# Designing a minibinder for a DUF3297 family protein from Betaproteobacteria bacterium

Target sequence: MTEPTEKPALPDHLSADPRSPHHHPAIFEHDIGIRLNDKERNDVEEYCISEGWVKVPVGNSRDRKGNPLTIKLKGKVEAYYR

Starting binder: QFFFENFGGFFPPETFIEVAENAFRELRRRGLRITQENFFRVLREMFDPDNEDAYYDFRRRYERGGWREIERIRRRFERQ

Modelled complex:
């Protein structure tokens, strides 16, 4: 159960990139867990539950804006507050 | 524990396996054979359109010997 006053409902689509329209700063004040195909990952940069994918970093490289370079992995996505 | 000489530092080993298997599952879903051409077509779709450099780095590593590592993952995938 999420906290009723400070924890927003986790959206279908969420990005860690502050410049993304899918970024929600209030959510990132909390500890968030992500599972792909029932396996927890700690390196997810972006997810979409309805489309069934996560984006994870590629190497240690970053783009010119400082964001990790990523690759999309398809599968069953679950997001939750820890 | 897997070690991947050509793809070390590009992905953690478990992530590299997941990337390859993700591409193979998509080809199977599409009813396509797992060929080099089909694999790289799907793989390109997995990288962001703006992430061209990472895609070509993957291809370069594949060509320099990484194809052997991908083939090992393919063989394991098809046995399961």
């Amino acid at each position: 159960m999420t906290e009723p006053t400070e924890k927003p409902a986790l959206p279908d689509h969420l990005s860690a990139d502050p410049r993304s329209p899918h970024h929600h700063p209030a959510i990132f004040e909390h500890d968030i867990g992500i599972r792909l195909n029932d396996k927890e990952r700690n390196d997810v940069e972006e997810y979409c539950i309805s489309e069934g994918w996560v984006k994870v970093p590629v190497g240690n490289s970053r783009d010119r804006k400082g964001n990790p370079l990523t690759i999309k992995l398809k599968g069953k996505v679950e997001a939750y507050y820890r | 524990q897997f070690f991947f000489e050509n793809f070390g530092g590009f992905f953690p080993p478990e992530t590299f396996i997941e990337v390859a298997e993700n591409a193979f599952r998509e080809l199977r879903r599409r009813g396509l054979r797992i060929t080099q051409e089909n694999f790289f077509r799907v793989l390109r779709e997995m990288f962001d359109p703006d992430n061209e450099d990472a895609y070509y780095d993957f291809r370069r590593r594949y060509e320099r010997g990484g194809w052997r590592e991908i083939e090992r993952i393919r063989r394991r995938f098809e046995r399961q």

All structures and binding effects described here come from computer prediction, not from experiment.

## F10M and N22L

How do F10M and N22L affect the starting binder, our first template? Predicted affinity is far lower, and the mutant cannot be placed reliably. In the template, loop residue Phe10 rests on the target's Val58, while Asn22 in helix 2 hydrogen-bonds to the target's Lys74 backbone. Leucine's side chain cannot make that bond, which may contribute.

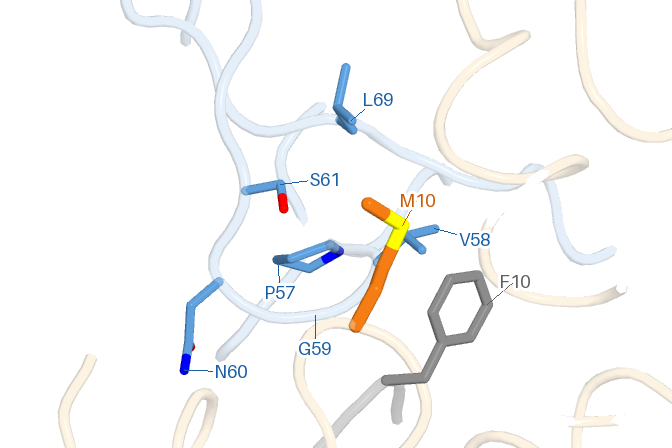
F10M overlaid on the template pose near target Val58 and Gly59, with the old side chain gray, the new one orange and target residues blue. Dashes in these pictures mark polar contacts in a single prediction; only those that persist from model to model count as bonds in the text.

## E18I and E26L

What do E18I and E26L do in helix 2? They are predicted to weaken binding greatly, leaving no dependable pose. The glutamates form salt bridges with the target's Arg41 and Lys74, respectively, which hydrocarbon side chains cannot replace.

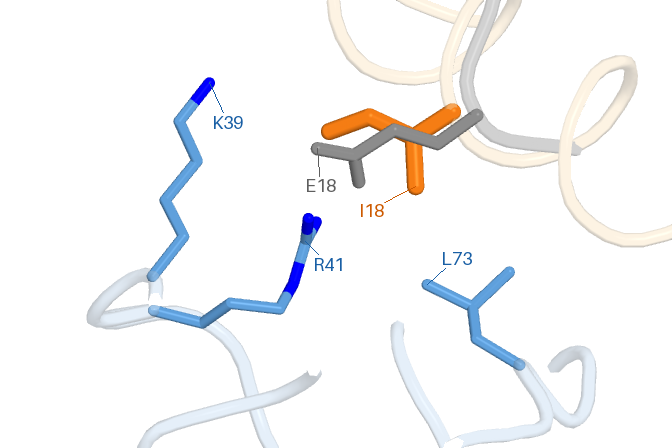
E18I near target Lys39, Arg41 and Leu73.

## F11M and L43K

What follows from F11M and L43K? Predicted binding is reduced. Loop residue Phe11 spans the target's Val58 and Ile71, but methionine reaches only Val58. In helix 3, Leu43 grazes that same Ile71, whereas lysine finds no lasting partner. The binder shifts, perhaps because this hydrophobic patch is less well covered.

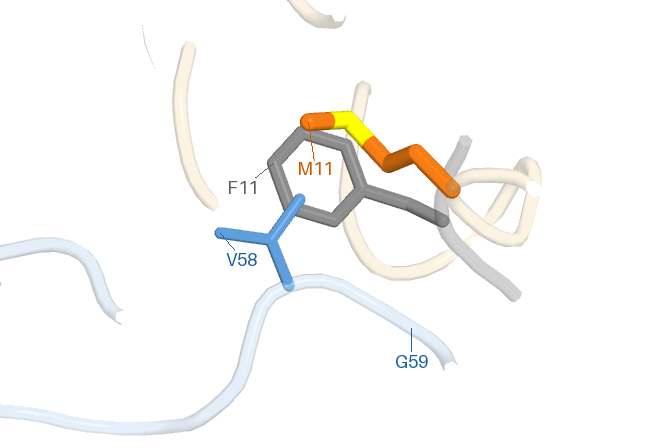
F11M near target Val58 and Gly59, with the old binder overlaid on the new pose.

## T15L and Y55F

How does a mutant with T15L and Y55F fare? It is predicted to boost binding and becomes the template. Position 15 in helix 2 trades a hydrogen bond with the target's Arg41 for leucine packing against the target's Val58, a plausible hydrophobic gain. Position 55 in helix 4 has no lasting contact either way.

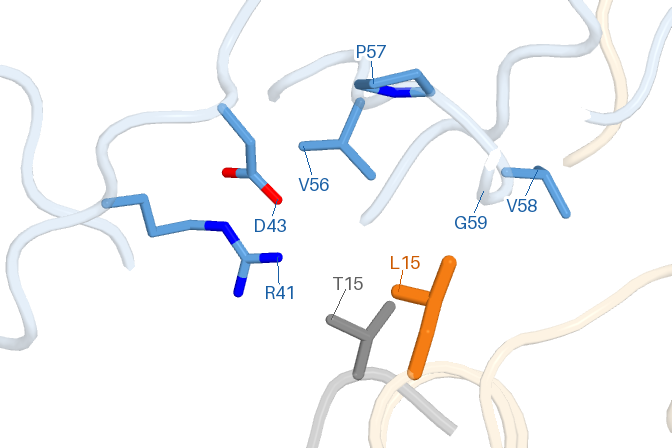
T15L near target Arg41, Val56 and Val58.

## V19A, L32E and D50E

What comes of V19A, L32E and D50E? Predicted affinity is higher, and all three are kept. In helix 2, Ala19 only brushes the target's Ile71, where valine nestled against it. Neither new loop glutamate holds a target contact. The binder's Leu15 now also reaches the target's Val56, so the smaller alanine may let neighbors settle closer.

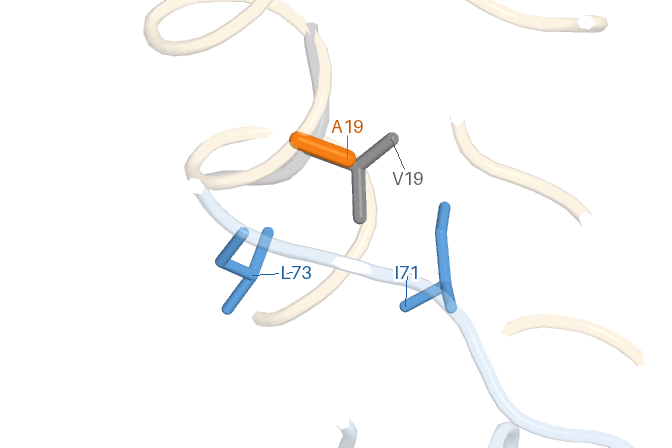
V19A near target Ile71 and Leu73.

## A19P, N22D and N51Y

What is the effect of A19P, N22D and N51Y? Predicted binding is sharply reduced, with no trustworthy pose. Proline may distort helix 2, and aspartate lacks the donor that Asn22 offers the target's Lys74 backbone. Tyrosine also adds bulk where loop residue Asn51 meets the target's Leu69.

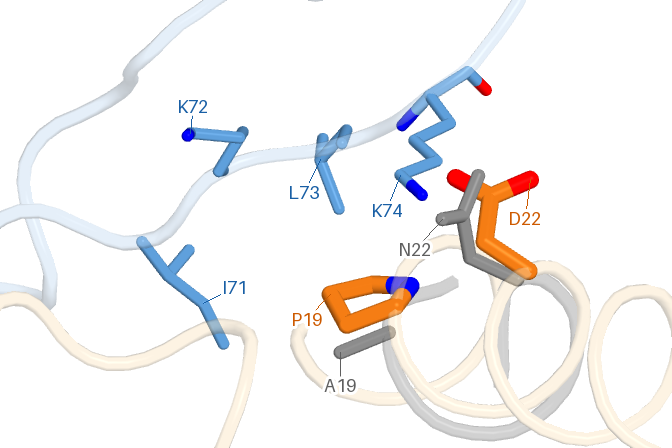
N22D and A19P overlaid on the template pose beside target Ile71 through Lys74.

## A20V, L43M and E63A

Where do A20V, L43M and E63A lead? They are predicted to strengthen binding, giving a new template. Positions 20 (helix 2) and 63 (helix 4) hold no target contact, and Met43 skims the target's Ile71 as leucine did, so local contacts do not explain the gain. Elsewhere, the binder's Glu45 takes over from Glu26 in bridging to target Lys74, and its Glu50 gains a backbone hydrogen bond to target Lys65.

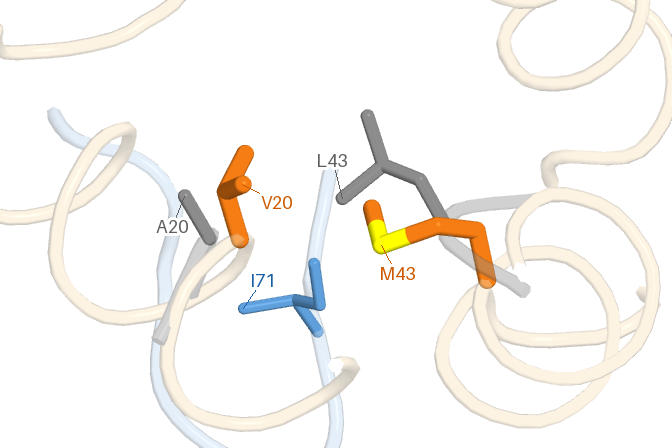
L43M and A20V near target Ile71.

## L15Y, E45S and F47I

What happens with L15Y, E45S and F47I? Predicted affinity is much lower, and the pose is uncertain. Tyrosine may be too large for Leu15's place against the target's Val56 and Val58. Serine gives up the helix 3 salt bridge to target Lys74, and isoleucine replaces a loop ring lying on target Leu69.

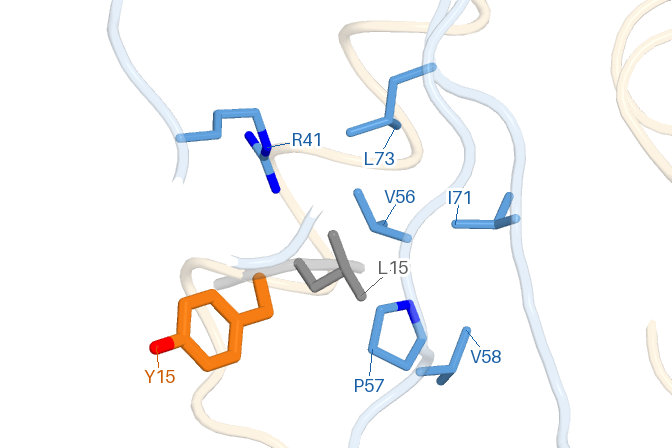
L15Y overlaid on the template pose near target Val56, Val58 and Ile71.

## D48S, D53E and R60N

How do D48S, D53E and R60N compare? Predicted binding is essentially unchanged, so the template stays. Loop position 48 swaps a salt bridge with the target's Lys55 for a hydrogen bond to target Thr70. In helix 4, position 53 remains marginal, while Asn60 removes a positive charge near target Arg64. Gains and losses may cancel.

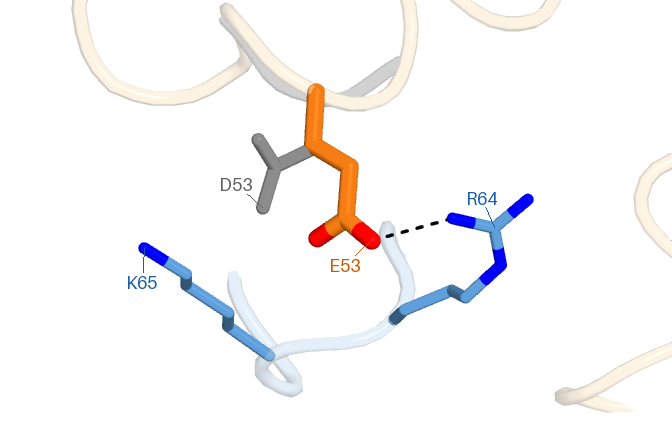
D53E near target Arg64 and Lys65.

## P12L, M46W and E50H

What results from P12L, M46W and E50H? The mutant is predicted to diminish binding greatly. Loop position 12 exchanges proline's packing against target Val58 and Gly59 for a backbone hydrogen bond to Val58. In helix 3, Trp46 keeps the backbone bond to target Lys72 but lies against Lys74 instead of Ile71, possibly exposing that hydrophobic residue. His50 loses the bond to target Lys65.

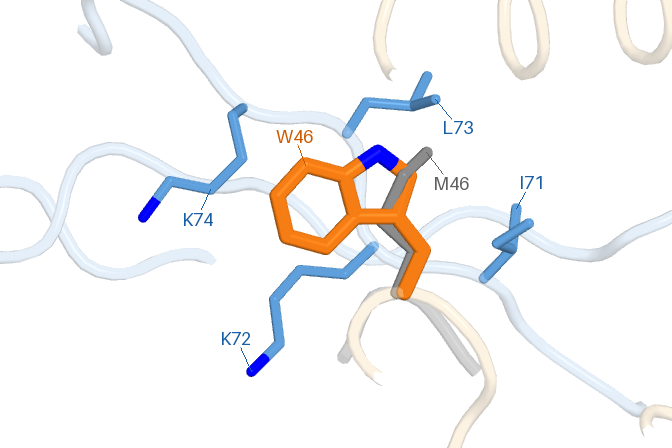
M46W beside target Ile71 through Lys74.

## F10L, L15T and N51Q

What do F10L, L15T and N51Q bring? Predicted affinity is lower. Leu10 retains a backbone hydrogen bond to the target's Ser61, and Gln51 preserves asparagine's bonds to target Asp63, Pro68 and Thr70. The smaller Thr15 reaches target Val58 but not Val56, a possible source of the loss.

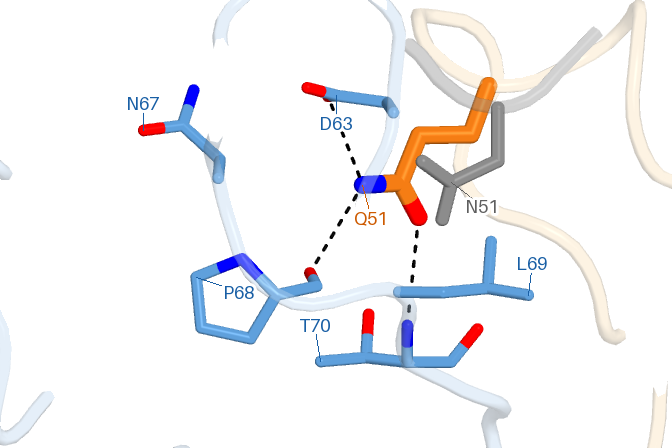
N51Q near target Asp63, Pro68, Leu69 and Thr70.

## F47A, E50Q and D57L

How does the binder respond to F47A, E50Q and D57L? They are predicted to weaken binding. Ala47 is too short to reach the target's Leu69, and Gln50 loses the bond to target Lys65. In helix 4, Leu57 replaces aspartate's salt bridge to target Arg64 with only glancing contacts. Any of these losses could matter.

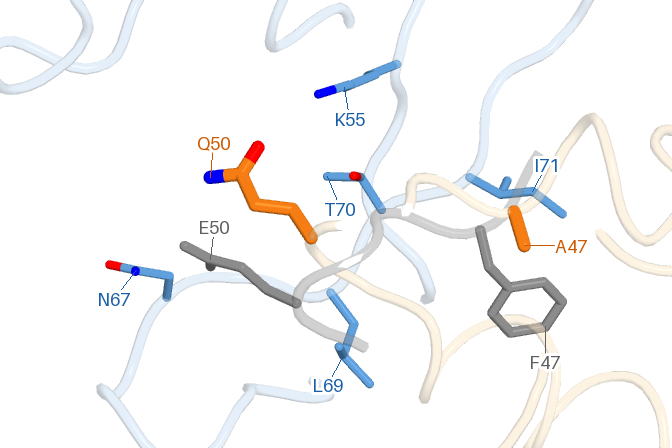
E50Q and F47A near target Lys55, Asn67 and Leu69.

## E18D and M43I

What about E18D and M43I? Predicted binding is reduced. Asp18 still pairs with the target's Arg41, but Ile43 loses methionine's light touch on target Ile71. The binder's Met46 and Phe47 also lose hydrophobic contacts, suggesting that the shorter or branched side chain disturbs the fit.

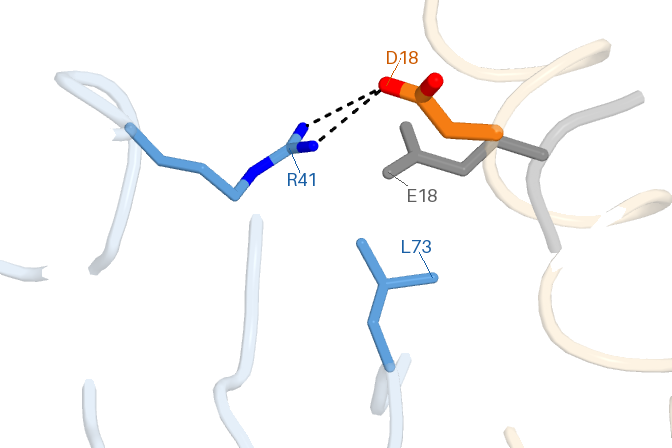
E18D near target Arg41 and Leu73.

## F47N, E50K and N51I

What happens to a loop carrying F47N, E50K and N51I? Predicted affinity is far lower, and no convincing pose emerges. Asn47 removes the ring against the target's Leu69, Lys50 reverses a charge near a lysine-rich surface, and isoleucine cannot reproduce Asn51's side-chain hydrogen bonds.

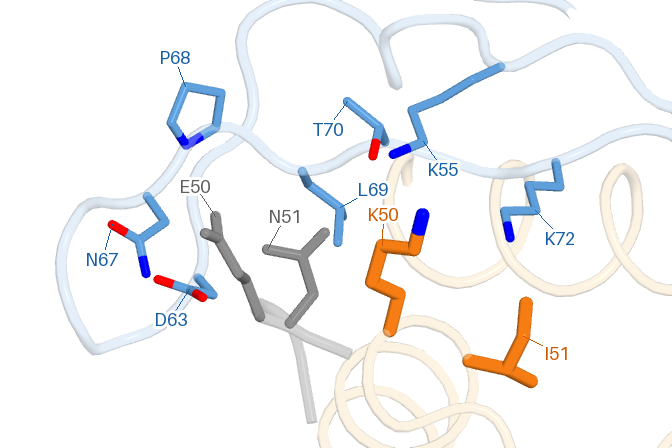
N51I and E50K overlaid on the template pose near target Lys55, Asp63 and Thr70.

## E18R, E26L and D57E

How do E18R, E26L and D57E play out? They are predicted to diminish binding severely, leaving the pose unresolved. Arg18 may repel the target's Arg41, and Leu26 removes an acid beside target Lys74. Glu57 keeps the charge that pairs with target Arg64 but lengthens its reach.

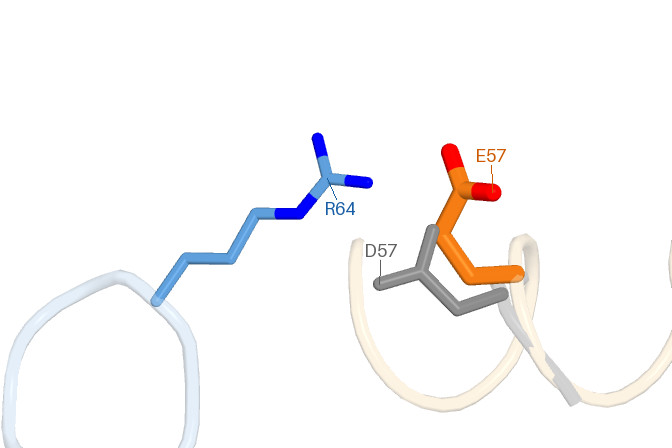
D57E overlaid on the template pose near target Arg64.

## F11I, E26L and A54Y

What is the outcome of F11I, E26L and A54Y? Predicted binding is greatly reduced. Ile11 misses the target's Ile71, while Leu26 still leans on target Lys74. In helix 4, Tyr54 makes fuller contact than alanine with target Asp63 and Leu69 and bonds to the backbone of target Arg62. Its bulk may displace the binder's Phe47, Glu50 and Asn51, which each lose a contact.

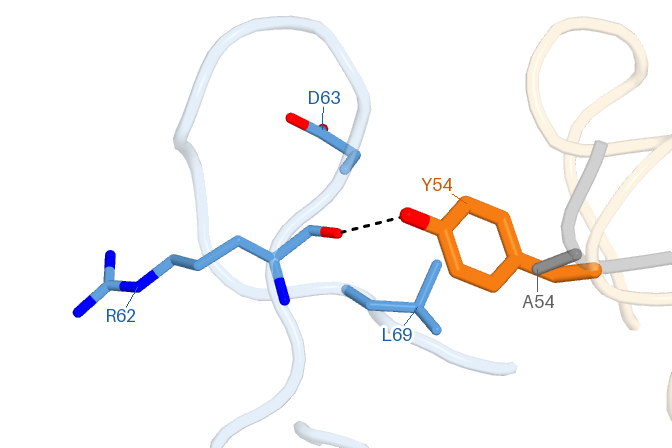
A54Y near target Arg62, Asp63 and Leu69.

## D48Y, E50D and D53H

What do D48Y, E50D and D53H produce? Predicted affinity is much lower, without a credible pose. Tyr48 cannot form the salt bridge to target Lys55. Serine is tolerated there in another mutant, so bulk may matter more than charge. Asp50 shortens a loop side chain, and His53 removes an acid near target Lys65.

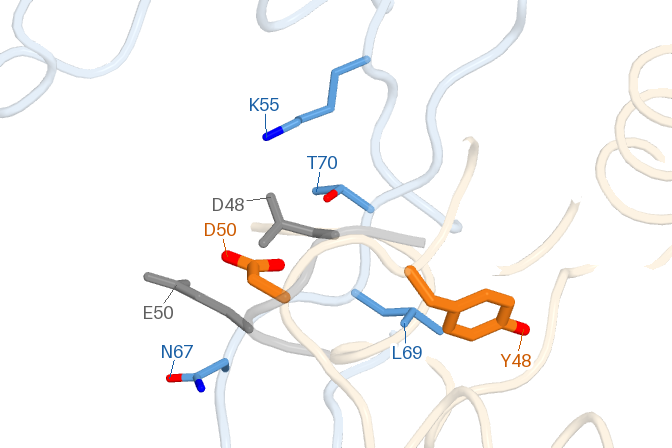
E50D and D48Y overlaid on the template pose near target Lys55, Asn67 and Thr70.

## What this target wants from a binder

The best design carries T15L, V19A, A20V, L32E, L43M, D50E, Y55F and E63A. Its predicted affinity is far higher than the starting binder's, and its interface is modelled with confidence.

Final binder: QFFFENFGGFFPPELFIEAVENAFRELRRRGERITQENFFRVMREMFDPENEDAFYDFRRRYARGGWREIERIRRRFERQ

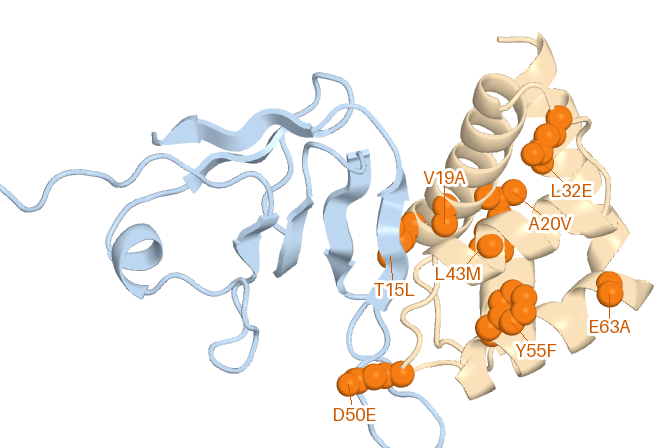
The final complex, with the target pale blue, the binder pale orange and changed side chains as orange spheres.

Every mutant combines changes, so preferences at single positions are inferences. The predictions favor hydrophobic cover of the target's Val56, Val58, Leu69 and Ile71, supplied by the binder's Phe11, Pro12, Leu15, Met46 and Phe47, with a small residue at 19. They favor amides at binder positions 22 and 51 for hydrogen bonds to the target's backbone, and glutamate at 50. Binder acids at 18, 45, 48 and 57 pair with the target's Arg41, Lys74, Lys55 and Arg64, respectively, though the pair at 48 appears replaceable.

The predictions disfavor mutants that lose the rings at binder positions 11 or 47, put leucine at 26, add positive charge at 18 or 50, or place proline in helix 2. Large aromatic side chains at binder positions 15, 46, 48, 51 and 54 likewise appear only in mutants with much lower predicted affinity.